The target is an RNase H type-1 domain-containing protein from the Patescibacteria group.

Target sequence: MIKKLNIFTDGGARGNPGPSAIGIFIKDENGHRIASFGKKIGNSTNNIAEYKAVIYALSWIIENKKELSEDVRIDFFLDSNLVYSQIVGVFKIKSSELRSLLFKVREKESEIRAPINYSYIPREKNKEADKEVNLALDSEP

Starting minibinder sequence: QSLEEFLPEMRRYMFRESRRRGYLRSEEDVRELERWIRNVERLIREAEGEPEFERPSLEDLIRAYERLLRNR

Structure prediction before any mutation:
């Protein structure tokens, strides 16, 4: 059973707003890939896509709960200052839409009985998630 | 309030409240809070002037630190 999730998320738009996608890359405590995927999310902004990437990853955890040990630890890695800082409570949220997305993050978190930690990382350390965003955006409908 | 006035006020508040709430019981606790404050200062400086950025209240900051402490 999996004891550690290292979850890398990214969201991007081509245009802001524009066609958007999320990207998710998950590895275990030994650095082995557990999952890697992207998904188109329609026209959106970069910030909305970043939030939705986190929400999709939290949903993945809930859907895969049976594969996780009871003492699993979950670390998220984000390359968006705004989204990271709003999720950890350091920044206020002006936008009602972003506030609604944070509420969804909190709802998903509450369904997960494991500790969740969030970290802010440089973009160059988020290449796998970025690749999934671009693959999704480049894919056919 | 200018950023150069806010950041020292934030630092003073965080140390005062953390001490009052019993979070500073060792040198390691003090170092951890110092690291966190420097990181928050960096995040705020990086975001200052961005359209969607709004500075946290001091109450938001102590709550964020408490969340971090619960999850370690």
């Amino acid at each position: 059973m999996i004891k550690k999730l290292n979850i890398f998320t990214d969201g991007g738009a081509r245009g802001n707003p524009g066609p958007s996608a999320i990207g998710i890359f998950i590895k275990d405590e030994n650095g082995h890939r557990i999952a890697s995927f992207g998904k188109k999310i329609g026209n959106s902004t970069n910030n909305i896509a970043e939030y939705k990437a986190v929400i999709y990853a939290l949903s993945w955890i809930i859907e895969n709960k049976k594969e996780l040990s009871e003492d699993v630890r979950i670390d998220f890695f984000l390359d968006s200052n705004l989204v990271y800082s709003q999720i950890v409570g350091v920044f206020k949220i002006k936008s009602s839409e972003l506030r609604s997305l944070l509420f969804k993050v909190r709802e998903k978190e509450s369904e997960i009985r494991a500790p969740i930690n969030y970290s802010y990382i440089p973009r160059e350390k988020n290449k796998e998630a970025d690749k999934e965003v671009n693959l999704a955006l480049d894919s056919e409908p | 309030q200018s950023l150069e006035e806010f950041l020292p006020e934030m630092r003073r508040y965080m140390f005062r409240e953390s001490r009052r709430r019993g979070y500073l019981r060792s040198e390691e606790d003090v170092r951890e809070l110092e690291r966190w404050i420097r990181n928050v200062e960096r995040l705020i400086r990086e975001a200052e002037g961005e359209p969607e950025f709004e500075r946290p209240s001091l109450e938001d900051l102590i709550r964020a630190y408490e969340r971090l402490l619960r999850n370690r």

Every structure and effect on binding below is a computer model's prediction, presumably a reasonable guess but never a measurement.

Following E46T, the complex with the target is predicted to be far less stable. In the binder's second helix, Glu46 hydrogen bonds to the target's Asn81 and Tyr120. Threonine only grazes Asn81 and is probably too short to reach these partners. The starting design remains the template, the best design so far, on which each mutant is built.

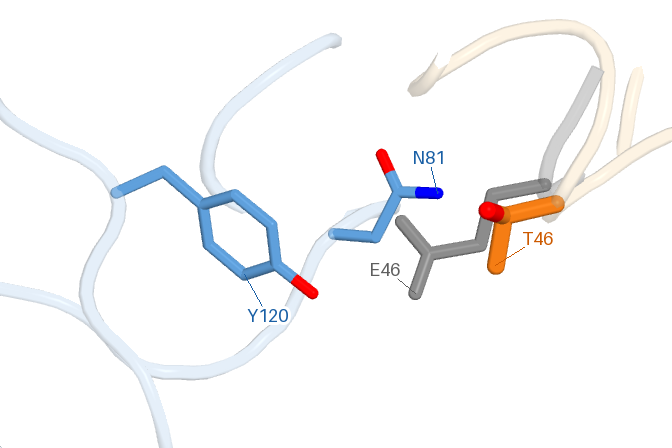
E46T with target residues Asn81 and Tyr120, showing the old side chain in gray, the new one in orange and the target's residues in blue. Each close-up shows one of several predicted models, with close polar atoms joined by dashes; some don't hold up in repeat predictions, and the text doesn't count them.

When introduced into this binder, A47T severely impairs predicted binding. Ala47, also in helix 2, rests against the target's Phe91, and threonine touches Leu82 as well. Other binder residues gain contact with Phe91, but Leu43 loses its backbone hydrogen bond to the target's Asn81, and both Leu43 and Glu46 lose interactions with Tyr120. The branched side chain may be nudging the helix out of position.

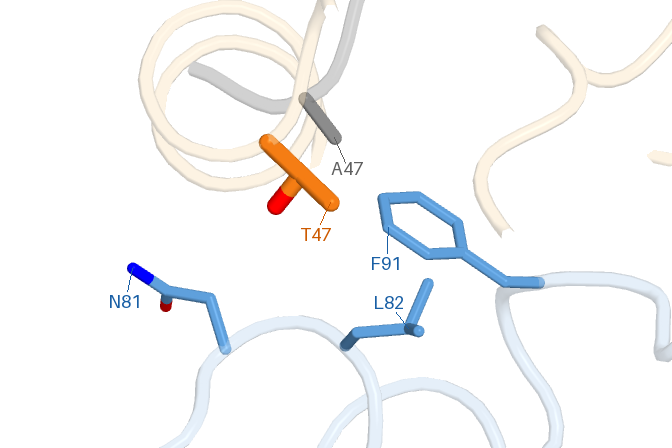
A47T with the target's Asn81, Leu82 and Phe91.

With E46D/A64I in place, binding is expected to be far weaker than for the template. Aspartate shortens the side chain that reaches the target's Asn81 and Tyr120, while isoleucine adds bulk in helix 3 where Ala64 meets the target's Gly89. The model cannot place this mutant reliably, so its contacts are unknown and neither mutation can be singled out.

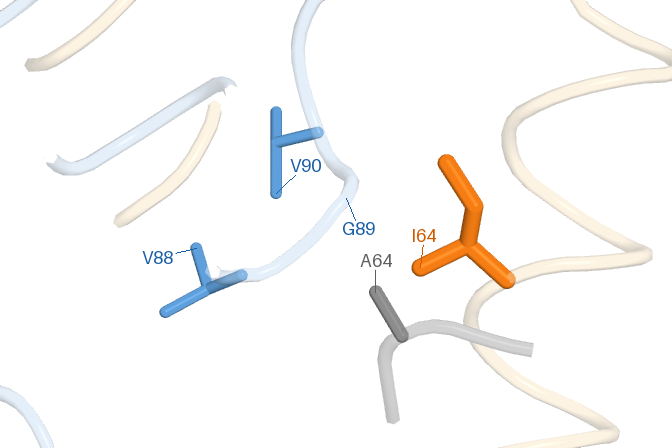
A64I with the target's Val88, Gly89 and Val90.

Following R55P, the modelled complex is more stable, and this mutant becomes the template. Position 55 lies in the binder's loop between helices 2 and 3, where arginine and proline alike only brush the target's Lys92. The contacts do not explain the gain, although proline restricts backbone motion and might steady the loop.

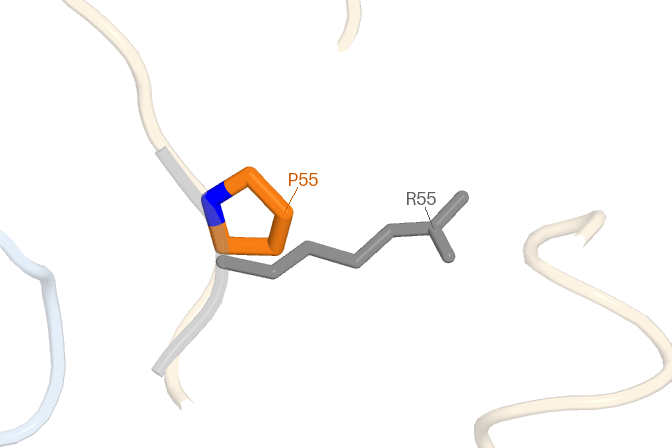
R55P, with no target residue near enough to draw.

Introducing E52Y impairs predicted binding to the target. Glu52 in the binder's loop leans on the target's Leu82, and tyrosine does the same. A bulky aromatic ring may fit poorly here, but the contacts offer no clear cause.

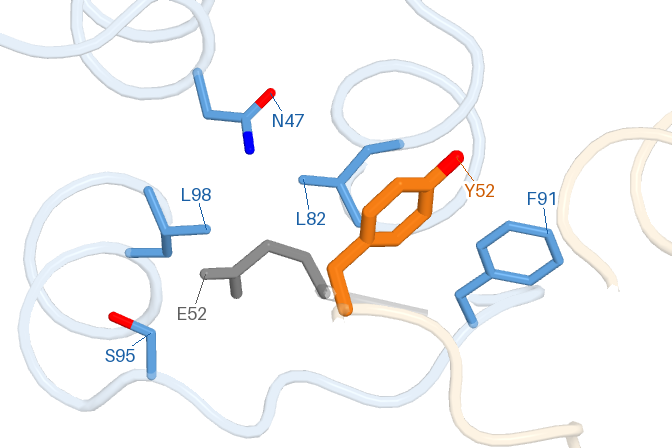
E52Y with the target's Asn47, Leu82, Phe91, Ser95 and Leu98.

With E46R/E52D in place, computed binding is far weaker than for the template. Arg46 lies against the target's Tyr120 but makes neither of glutamate's hydrogen bonds. Asp52 keeps the contact with the target's Leu82 and hydrogen bonds to Asn47, while the binder's Asp60 loses its salt bridge to the target's Lys92. Given E46T, the missing bonds at position 46 are the likelier cause, though this pair cannot establish that.

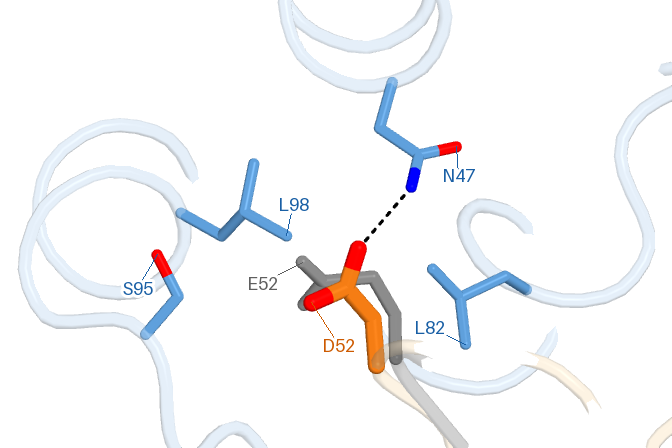
E52D with the target's Asn47, Leu82, Ser95 and Leu98.

Following L43V/F53Y, the complex is predicted to be much less stable. Leu43 in helix 2 nestles among the target's Asn81, Tyr84, Phe91 and Tyr120, and its backbone hydrogen bonds to Asn81. The shorter valine retains only Phe91. In the binder's loop, Tyr53 preserves phenylalanine's contact with Phe91 and adds a backbone hydrogen bond to the target's Lys94. The losses at position 43 look responsible, but neither mutation is tested alone.

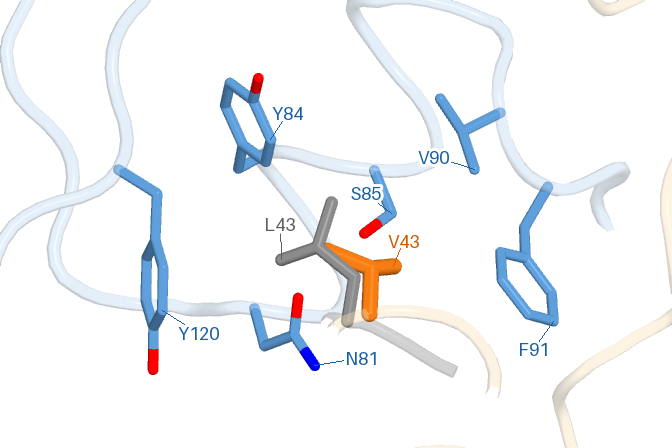
L43V with the target's Asn81, Tyr84, Ser85, Val90, Phe91 and Tyr120.

When introduced into the template, P56A improves predicted binding. Pro56 in the loop touches the target's Val90, but proline has no backbone NH to donate. Alanine does, and it forms a backbone-to-backbone hydrogen bond with Val90 while touching both Val90 and Phe91, which plausibly explains the gain. The binder's Trp36 also reaches Val90, and its Glu54 replaces Asp60 as the salt bridge partner of the target's Lys92. P56A joins R55P in the template.

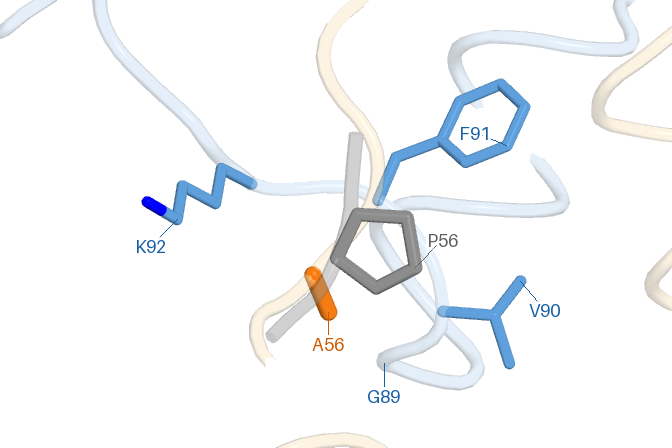
P56A with the target's Gly89, Val90, Phe91 and Lys92.

With V40I/A47S in helix 2, binding is expected to be weaker than for the template. Ile40 meets the target's Val90 just as valine does, and Ser47 adds a hydrogen bond to the target's Asn81 while staying against Phe91. However, the binder's Leu43 and Ala56 both lose touch with Phe91. The new bond may not repay the disturbed packing, and either mutation could be responsible.

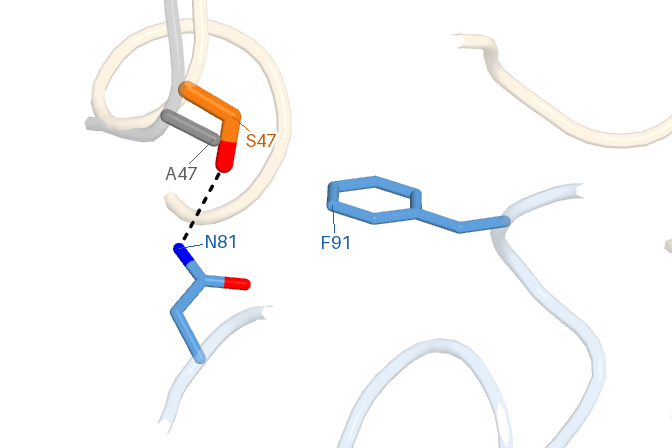
A47S with the target's Asn81 and Phe91.

Following E5A, the modelled complex is about equally stable, so the template is unchanged. Position 5 is in the binder's first helix, where neither glutamate nor alanine makes lasting contact with the target.

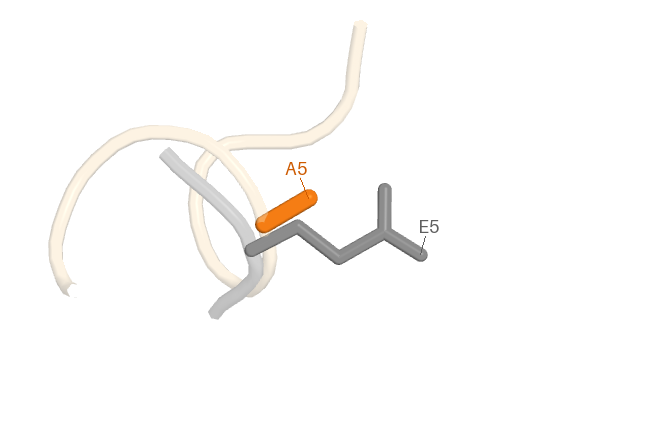
E5A, with no target residue near enough to draw.

Introducing R42L has essentially no effect on predicted binding, and it is not kept. Arg42 in helix 2 only skims the target's Tyr120, and leucine finds no consistent partner, so there seems to be little to lose or gain in this exchange.

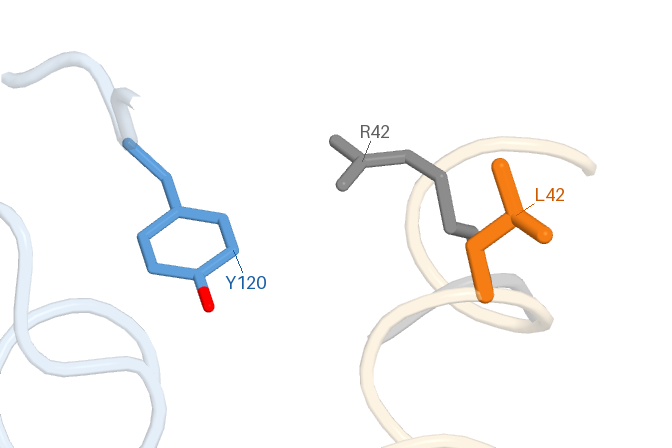
R42L with the target's Tyr120.

With L43K in place, computed binding is weaker than for the template. Lysine's long side chain touches the same target residues as leucine, and the backbone hydrogen bond to Asn81 survives. The binder's Glu46, however, loses its hydrogen bond to the target's Tyr120. A charged group is probably less welcome than leucine in these largely aromatic surroundings, even when the contacts look alike.

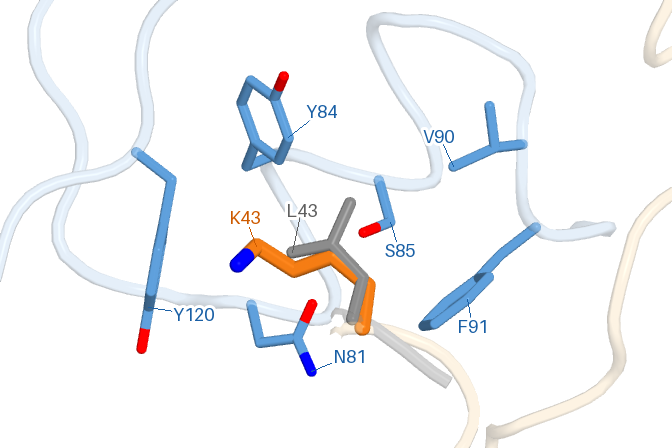
L43K with the target's Asn81, Tyr84, Ser85, Val90, Phe91 and Tyr120.

Following E54W, the complex is predicted to be about as stable as before, and the template stays. Glu54 in the loop pairs its backbone with that of the target's Lys92, forms a salt bridge with the same residue and touches Lys94. Tryptophan gives up the salt bridge, keeps the rest and adds the target's Ile93, while the binder's Trp36 and Leu43 lose some packing. The backbone bond may matter more here than the charge.

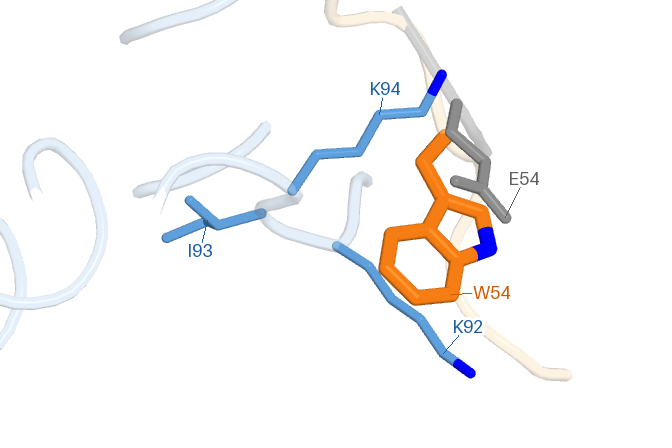
E54W with the target's Lys92, Ile93 and Lys94.

When introduced together, I44Y/P51E improve predicted binding. Ile44 in helix 2 hardly reaches the target's Phe91, whereas tyrosine lies against Val90 and Phe91 and hydrogen bonds to the Val90 backbone. A ring tipped with a hydroxyl seems well suited to a hydrophobic patch with accessible backbone. In the binder's loop, Glu51 makes a backbone hydrogen bond to the target's Lys94, which Pro51 only grazes, and elsewhere Leu43 loses contact with Phe91.

The Lys94 bond also appears with Pro51 in the neutral mutants E5A, R42L and E54W. That hints at a larger role for Tyr44, but no mutant separates the two, and both mutations enter the template.

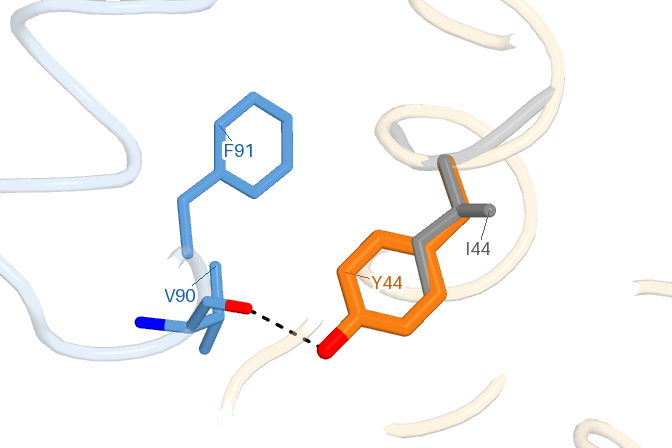
I44Y with the target's Val90 and Phe91.

With E52L in place, modelled binding is about the same as for the template. Leucine sits against the target's Leu82 as glutamate does, and the binder's Arg67 gains a hydrogen bond to the backbone of the target's Val88. A more hydrophobic partner for Leu82 brings no evident advantage, and the mutation is not kept.

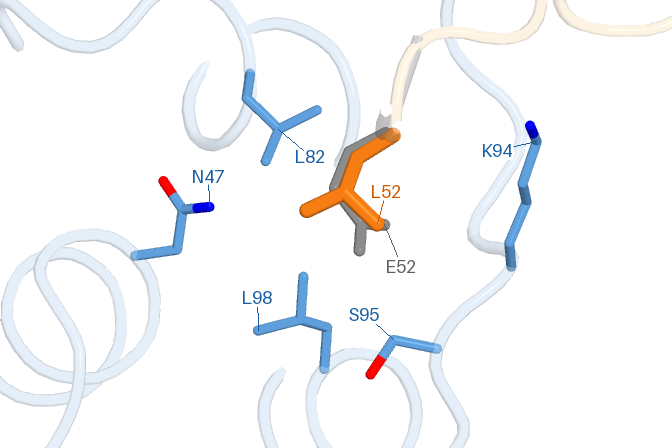
E52L with the target's Asn47, Leu82, Lys94, Ser95 and Leu98.

Following E52D, the predicted stability of the complex is essentially unchanged, and Glu52 stays. The shorter acid still reaches the target's Leu82. This supports the idea that arginine caused the damage in E46R/E52D, although that pair was made on an earlier template.

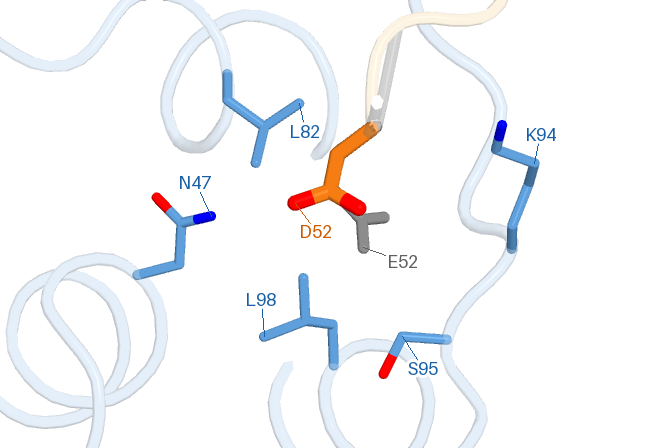
E52D with the target's Asn47, Leu82, Lys94, Ser95 and Leu98.

Introducing E52L/E54Y has no appreciable effect on computed binding. Leu52 keeps the contact with the target's Leu82, while Tyr54 retains the backbone bond to the target's Lys92 and lies along Lys92 and Lys94. The salt bridge goes, as does the backbone bond from the binder's Glu51 to Lys94, with no apparent net cost. Neither mutation is carried forward.

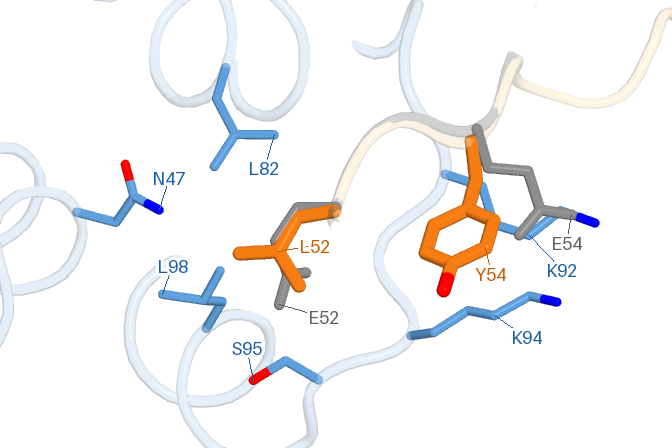
E52L/E54Y with the target's Asn47, Leu82, Lys92, Lys94, Ser95 and Leu98.

With A56Y in place, binding is predicted to be far weaker than for the template. Tyrosine spreads across the target's Gly89, Val90, Phe91 and Lys92, but alanine's backbone hydrogen bond to Val90 disappears. Elsewhere in the binder, Trp36, Glu46 and Ala64 lose packing contacts while Arg42 and Leu43 gain some. The large ring probably pries the two backbones apart and shifts the binder, so touching more of the target does not help.

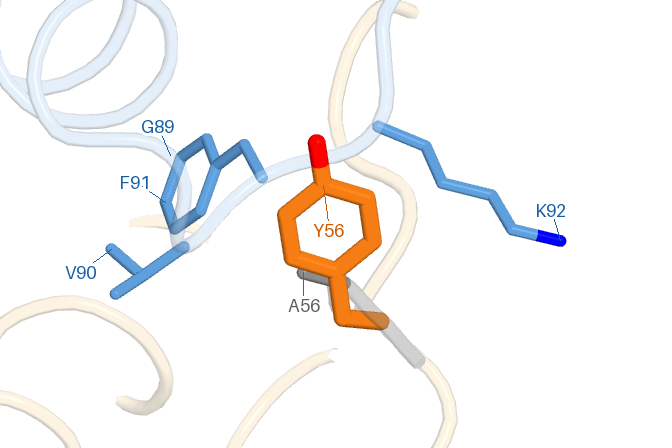
A56Y with the target's Gly89, Val90, Phe91 and Lys92.

Following E54Y alone, the modelled complex is about equally stable, and the template is retained. Tyrosine again keeps the backbone pairing with the target's Lys92 and the contacts with Lys92 and Lys94, while the salt bridge and the backbone bond from the binder's Glu51 are lost. As with tryptophan, a ring lying along the lysine side chains seems an adequate substitute for the charge.

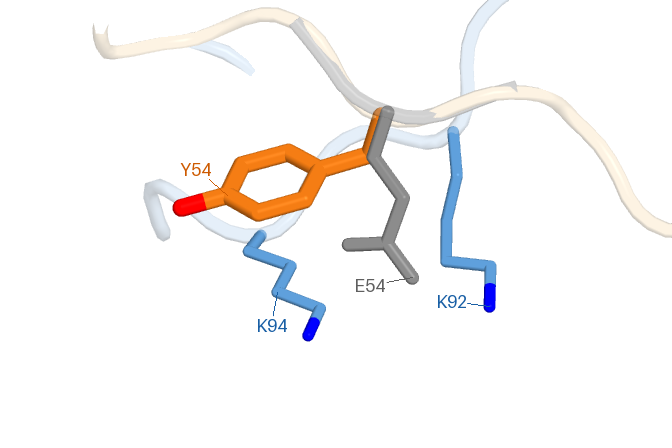
E54Y with the target's Lys92 and Lys94.

The best design of the series carries I44Y/P51E/R55P/P56A. It is predicted to bind far better than the starting design, and its interface is modelled with confidence.

Final sequence: QSLEEFLPEMRRYMFRESRRRGYLRSEEDVRELERWIRNVERLYREAEGEEEFEPASLEDLIRAYERLLRNR

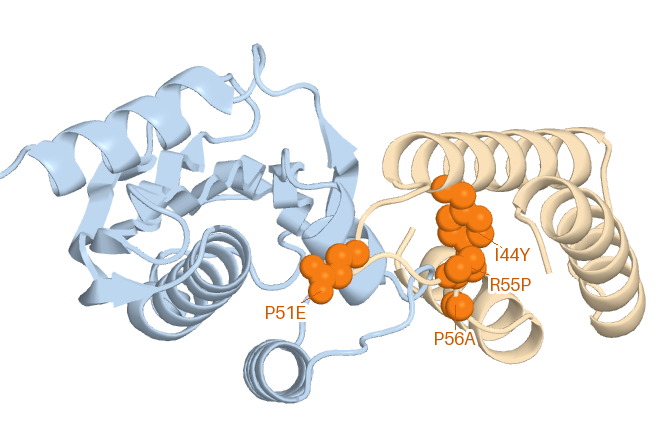
The whole final complex, with the target in pale blue, the binder in pale orange and the side chains that differ from the start as orange spheres.

Against this target, the predictions favor a binder that surrounds the target's hydrophobic Val90 and Phe91 and hydrogen bonds to the backbone of their loop. The binder's Trp36, Val40, Tyr44, Ala47, Phe53, Ala56 and Leu61 supply the packing, while the Tyr44 hydroxyl and the backbone at positions 54 and 56 supply hydrogen bonds. Position 56 does best with a small residue that has a free backbone NH. Proline is favored next door at 55, and Tyr44 is favored in combination with Glu51.

Beside that loop, the target's Asn81, Tyr84 and Tyr120 are best met, in the model, by leucine at binder position 43 and by a glutamate at 46 long enough to bond to both Asn81 and Tyr120. In helix 3, Ala64 sits on the target's Gly89 and Arg67 forms a salt bridge with its Glu109, though neither position is tested alone.

The predictions argue against replacing the binder's Glu46, shortening or charging Leu43, enlarging Ala47, or putting tyrosine at 52 or 56. They leave more freedom elsewhere: position 52 accepts glutamate, aspartate or leucine, and position 54 accepts glutamate, tyrosine or tryptophan, all of which preserve its backbone bond to the target's Lys92.